Scientist: The target is a pyridoxamine 5'-phosphate oxidase N-terminal domain-containing protein from Chloroflexota.

Its sequence is: MPVSHRDLLVRPVFAILSTLMPGGQPQSSLVWVDYDGTDLLINTTLERQKAKNMVADPRVTVLVVDPADTSRFIEVRGRVTSISEEGATAHADKLSQRYTGKPHFYGDIYPPQRQTQETRVIVKICPVKVTLDAFFNQPEPLSAGDTRR

The starting nanobody is: QVQLVESGGGLVQAGGSLRLSCAASGSKPLPFAMGWYRQAPGKQRELVAAITLVGGTVYADSVKGRFTISRGNAKNTVYLQMNSLSVEDTAVYYCAAGLRPPRGEFSRPEYYDYWGQGTQVTVSS

All structures and binding effects discussed here are predictions, not measurements.

The first round is P101V, in the binder's CDR3. What happens?

Colleague: The calculation strongly disfavors it. The proline rests against target P58, and with valine no reliable binding pose emerges. Both are nonpolar, so the ring's shape or its restraint on the backbone may be what matters. The starting design remains our baseline.

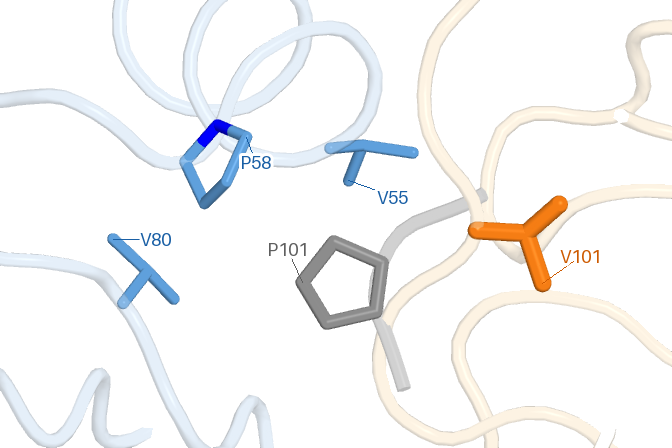
P101V beside target V55, P58 and V80, with the old side chain in gray, the new one in orange and target residues in blue. In every panel, a dashed line is a polar contact in that particular model; only those that persist from model to model count as bonds in the text.

Scientist: What about T52N, in CDR2?

Colleague: That is expected to be a stronger binder. Threonine has no consistent contact, whereas asparagine lies against target V55, perhaps because it reaches slightly farther. Binder F32 also picks up target T81. T52N joins the baseline.

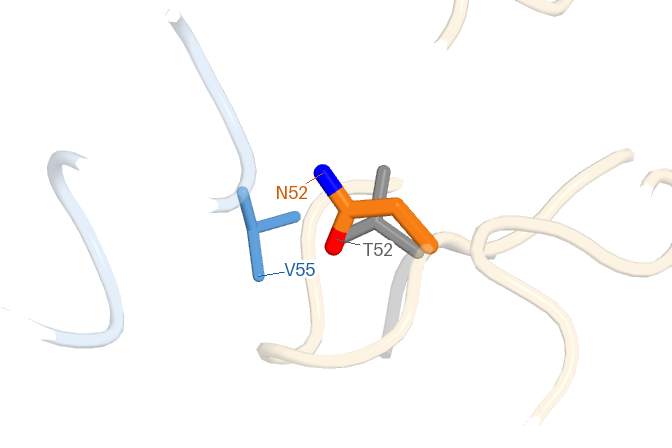
T52N beside target V55.

Scientist: How does F32Y fare in CDR1?

Colleague: It is heavily disfavored. The phenylalanine covers the target strand from V80 through I83, but the tyrosine variant cannot be placed with confidence. Tyrosine adds only a hydroxyl, which suggests that this spot lacks either room or a hydrogen-bond partner for it.

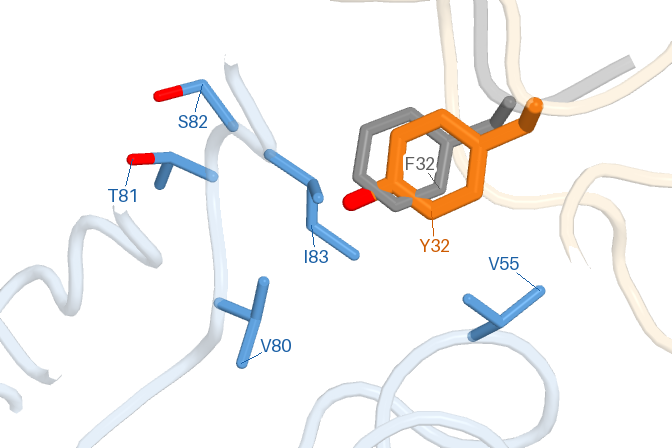
F32Y with target V55 and V80 through I83.

Scientist: And L53Y, in CDR2?

Colleague: We expect a much weaker binder. Leucine sits among target L46, V55 and I83, a nonpolar cluster that suits it. With tyrosine the pose becomes uncertain, plausibly because a long, rigid ring does not fit there. Leucine stays.

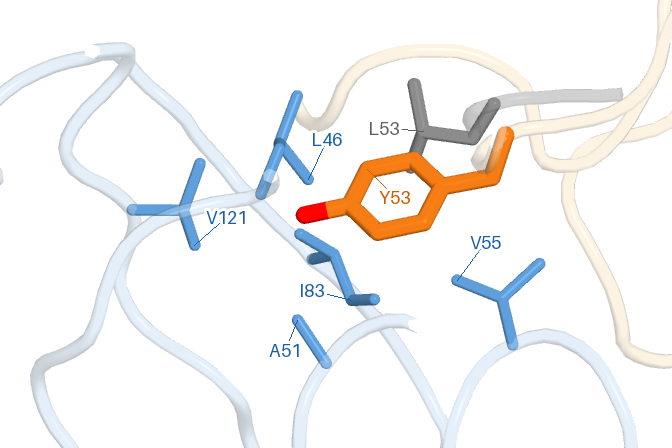
L53Y overlaid on the baseline pose, near target L46, V55 and I83.

Scientist: The next round combines L30R, F32V and V54T. What is the result?

Colleague: The calculation disfavors the set, and the pose shifts. Binder position 30 trades its backbone hydrogen bond with target I83 for a salt bridge to E85. Valine at 32 gives up the strand and only grazes target V55, while threonine at 54 keeps target K52 and V55 and adds L46. Elsewhere, binder P29 slides from target S82 to S84, and binder P101 gains target V80 and I83. Losing the aromatic cover of the strand is a plausible cost, but the mutations are not separated, and none is kept.

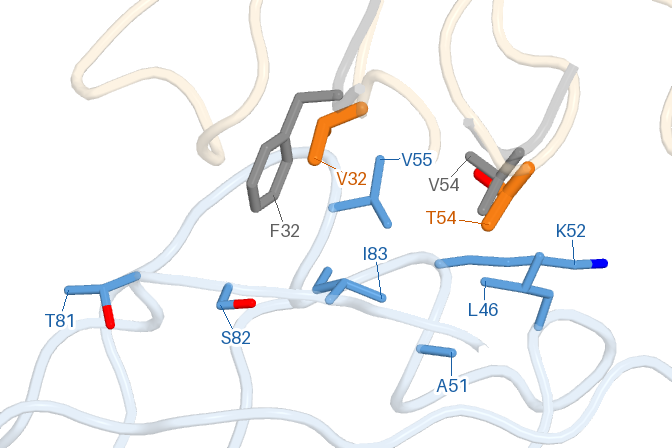
V54T and F32V with target L46, K52, V55 and T81 through I83.

Scientist: What does F32L do by itself?

Colleague: It is expected to bind far more weakly. The phenylalanine's contacts along target V80 through I83 give way to an uncertain pose. Being hydrophobic is apparently not enough, and the broad, flat ring may be what suits this strand.

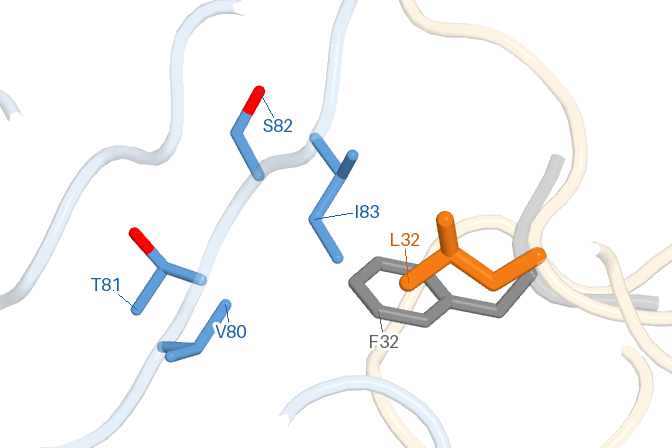
F32L beside target V80, T81, S82 and I83.

Scientist: And P101L?

Colleague: It is strongly disfavored. Proline contacts target P58, while leucine, like valine, leaves no dependable complex. A larger nonpolar side chain does not substitute, which fits the idea that proline helps shape the loop.

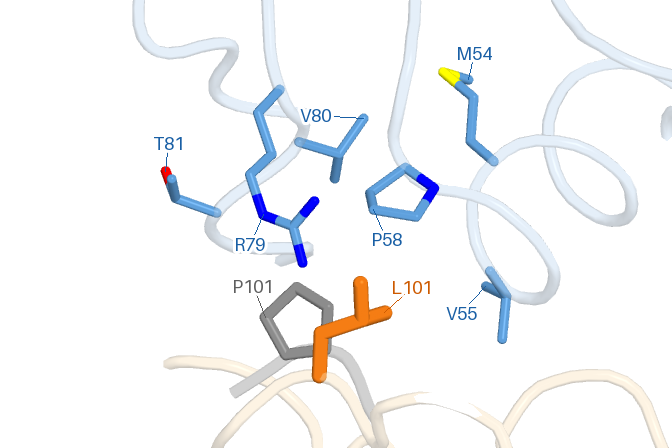
P101L near target V55, P58, R79 and V80.

Scientist: What comes of F32N?

Colleague: A much weaker binder is predicted, with no trustworthy pose. A small polar amide probably cannot replace the surface that phenylalanine lays over target V80 through I83. The baseline keeps F32.

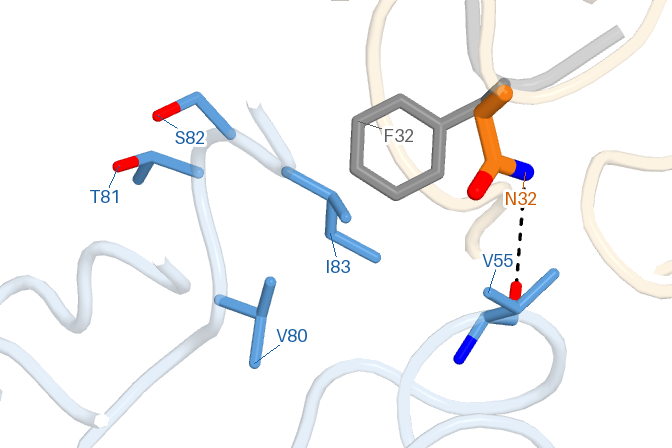
F32N with target V55 and the V80 to I83 stretch.

Scientist: Back in CDR2, how about V54M?

Colleague: The calculation disfavors it by a wide margin. The binder's valine nestles against K52 and V55 on a target helix, and the methionine variant finds no convincing placement. A short, branched side chain may fit against that helix better than a long, flexible one.

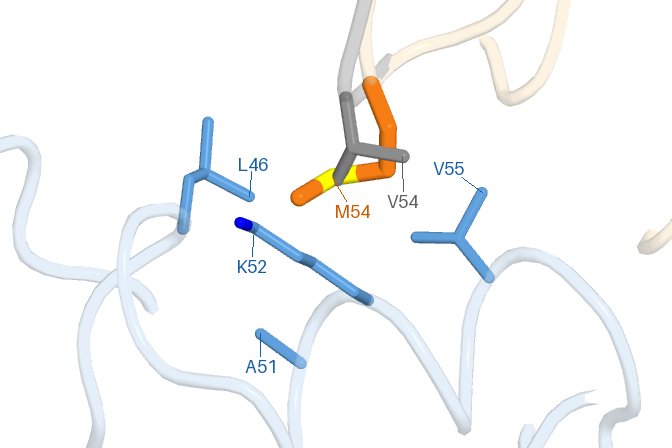
V54M beside target L46, A51, K52 and V55.

Scientist: And V54R at the same position?

Colleague: It too is expected to be a far weaker binder. The valine's helix contacts are replaced by no clear pose. Length could be the problem again, and arginine would also bring positive charge near target K52. Valine stays.

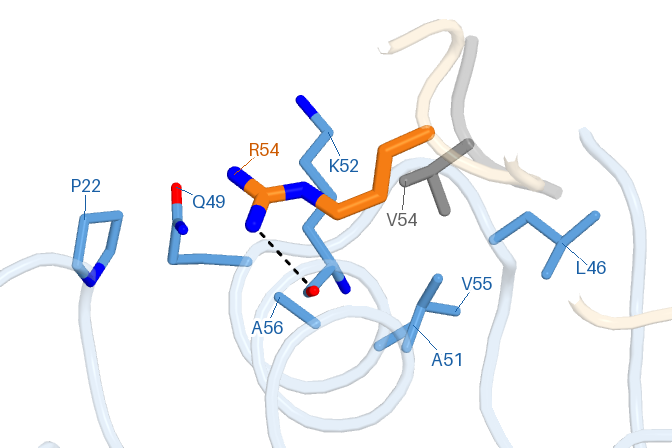
V54R near target L46, Q49, K52 and V55.

Scientist: What happens with P29Y, in CDR1?

Colleague: The calculation favors it. Proline touches target S82, while tyrosine spans S82 and S84 and forms a hydrogen bond to target K124. Its ring and polar tip seem well matched to this polar strand surface. Binder R103 now sits near the like-charged target R79, but the design still comes out ahead, so the baseline carries T52N and P29Y.

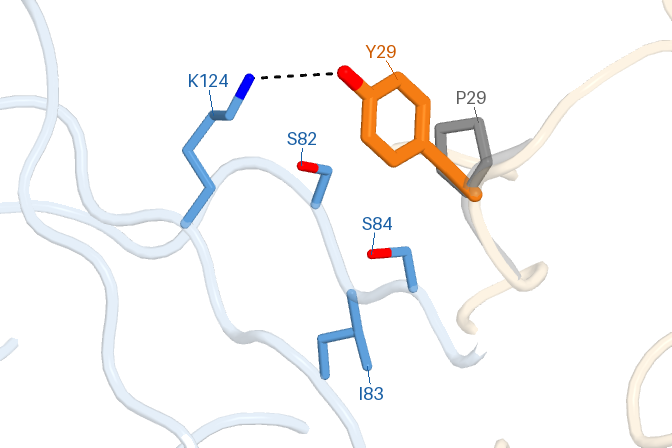
P29Y with target S82, I83, S84 and K124.

Scientist: What about P102S, in CDR3?

Colleague: Predicted binding is essentially unchanged. Proline and serine both just brush target V55, so there is little contact to gain or lose. The baseline stays as it is.

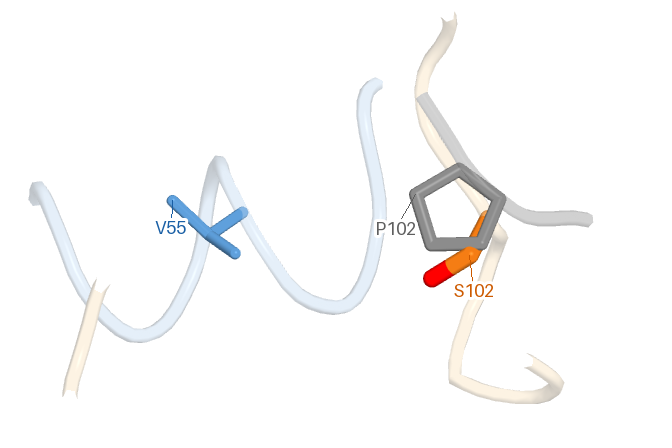
P102S beside target V55.

Scientist: How do N52T, F106R and P109E do together?

Colleague: They are strongly disfavored, and the complex is no longer confidently placed. N52T removes the asparagine that meets target V55, while binder F106 and P109, in CDR3, have no lasting contacts to lose. The starting design holds a pose with threonine at 52, so the reversion may not be the whole story. The other mutations might disturb the loop, but the contacts cannot tell us.

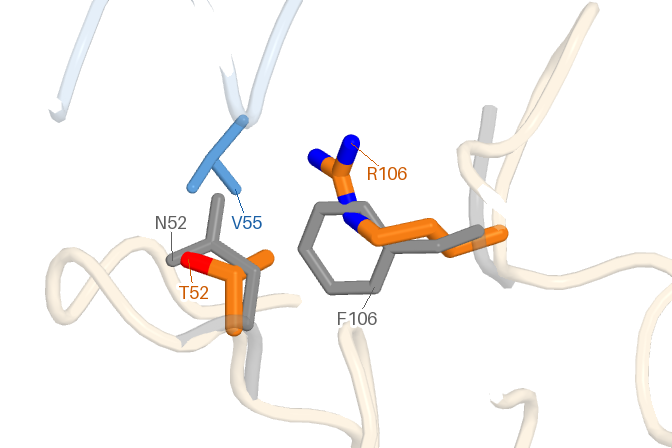
N52T and F106R overlaid on the baseline pose, with target V55.

Scientist: And D113Q, farther along CDR3?

Colleague: The calculation is about indifferent to it. Neither side chain steadily touches the target, and removing the charge has no evident effect. It is not adopted in this round.

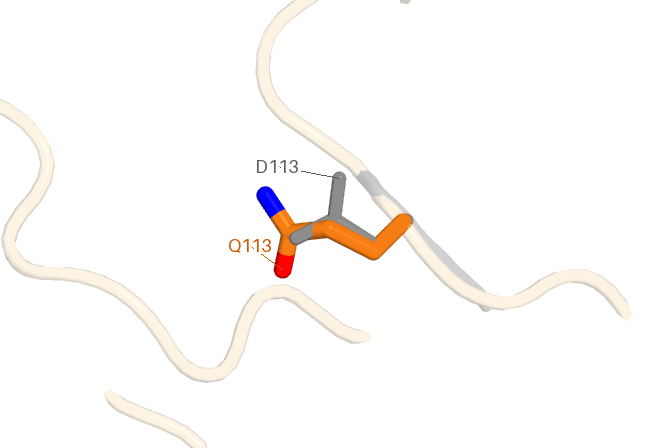
D113Q, with no target residue close enough to be drawn.

Scientist: This round brings N52T, P102A and R103G. What is predicted?

Colleague: A much weaker binder. Threonine at 52 loses the contact with target V55, and alanine at 102 skims V55 just as proline does. Glycine at 103 removes the positive charge near target R79 and only grazes A56. Binder K28 gains a backbone hydrogen bond to target S84, yet neither that nor the charge relief compensates. The lost asparagine contact or a floppier CDR3 could be responsible. The baseline is unchanged.

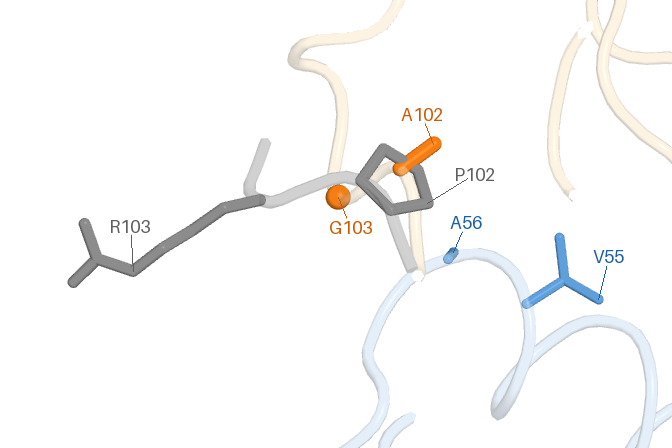
R103G and P102A beside target V55 and A56.

Scientist: What about K28T, N52V and L99N?

Colleague: That combination is heavily disfavored and yields no reliable pose, so it is dropped. In the baseline, binder K28 lightly touches target S84 through E86, and binder L99 lightly touches target T81. Binder N52 has the firmest contact, with target V55, which makes its replacement a suspect, though nothing isolates it.

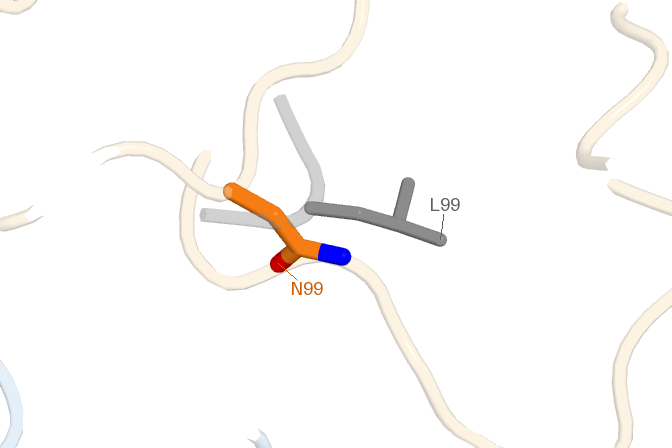
L99N overlaid on the baseline pose, with no target residue close enough to be drawn.

Scientist: And L99D with P102S and D113Q, all in CDR3?

Colleague: This is expected to be a stronger binder. Position 99 still only grazes target T81, and 113 still makes no consistent contact, but serine at 102 now forms a hydrogen bond with target V55, backbone to backbone. Its neighbors engage too. Binder P101 gains target V55, while binder R103 settles against target A56, bonds to it through both backbones and leaves the vicinity of target R79.

Since P102S and D113Q each change little alone, L99D or some interplay among the mutations may reposition the loop. L99D is not tested alone, so the credit belongs to the set, and all three enter the baseline.

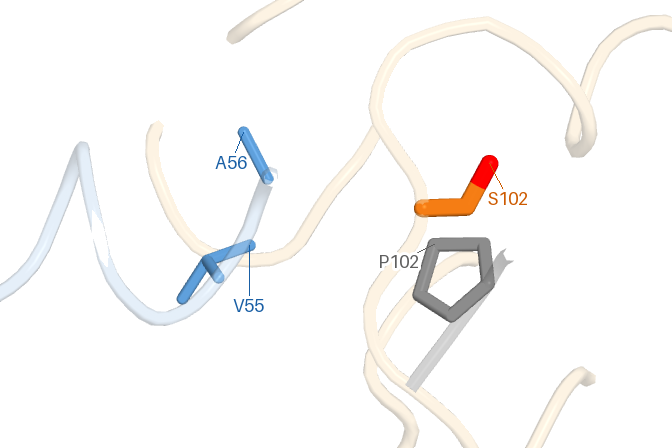
P102S with target V55 and A56.

Scientist: What do K28Q, P101I and R103Y give?

Colleague: The calculation strongly disfavors them. Glutamine at 28 gains a backbone hydrogen bond to target S84, and isoleucine at 101 retains proline's contacts with target V55, P58 and V80. The baseline's R103 holds target A56 and forms a salt bridge with D57. Tyrosine gives those up, lying against target D57 and P58 and hydrogen bonding to R79, while binder G104 takes over the backbone bond to A56.

Target V55 also loses its contact with binder F32 and its backbone bond with binder S102. Those losses and the missing salt bridge may outweigh the gains, though no single mutation can be blamed. None is kept.

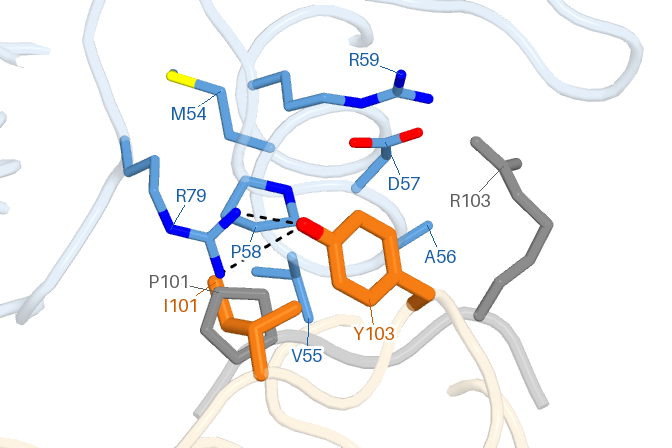
P101I and R103Y near target V55, A56, D57, P58 and R79.

Scientist: Which design comes out best overall?

Colleague: The one carrying P29Y, T52N, L99D, P102S and D113Q. It is expected to be a much stronger binder than the starting nanobody, with moderate confidence in the modelled interface.

Its sequence is: QVQLVESGGGLVQAGGSLRLSCAASGSKYLPFAMGWYRQAPGKQRELVAAINLVGGTVYADSVKGRFTISRGNAKNTVYLQMNSLSVEDTAVYYCAAGDRPSRGEFSRPEYYQYWGQGTQVTVSS

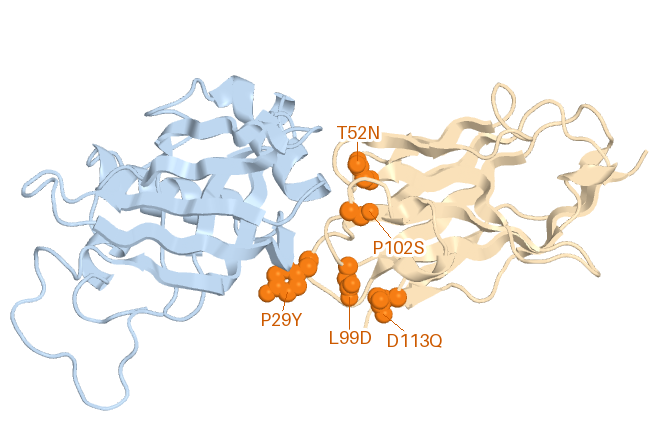
The whole final complex, with the target in pale blue, the binder in pale orange and side chains that differ from the start as orange spheres.

Scientist: So what does this target want from a binder?

Colleague: The predictions favor covering two neighboring features, the target helix around V55 and the strand from V80 to S84. In CDR1, that means phenylalanine at 32 across both, tyrosine at 29 reaching target S82, S84 and K124, and a backbone hydrogen bond from binder L30 to target I83.

In CDR2, they favor asparagine at 52 against target V55, with leucine at 53 and a compact valine at 54 on the nonpolar surface around target L46 and V55. The binder's framework K75 also contacts target L46 and T119, though no mutation tests it.

In CDR3, they favor proline at 101 against target P58, followed by serine and arginine whose backbones pair with target V55 and A56, the arginine also bridging to D57. That arrangement appears when L99D, P102S and D113Q come together.

They argue against tyrosine, leucine or asparagine at binder position 32, tyrosine at 53, long side chains at 54, and valine or leucine at 101. At these positions, shape seems to count for more than simply being hydrophobic.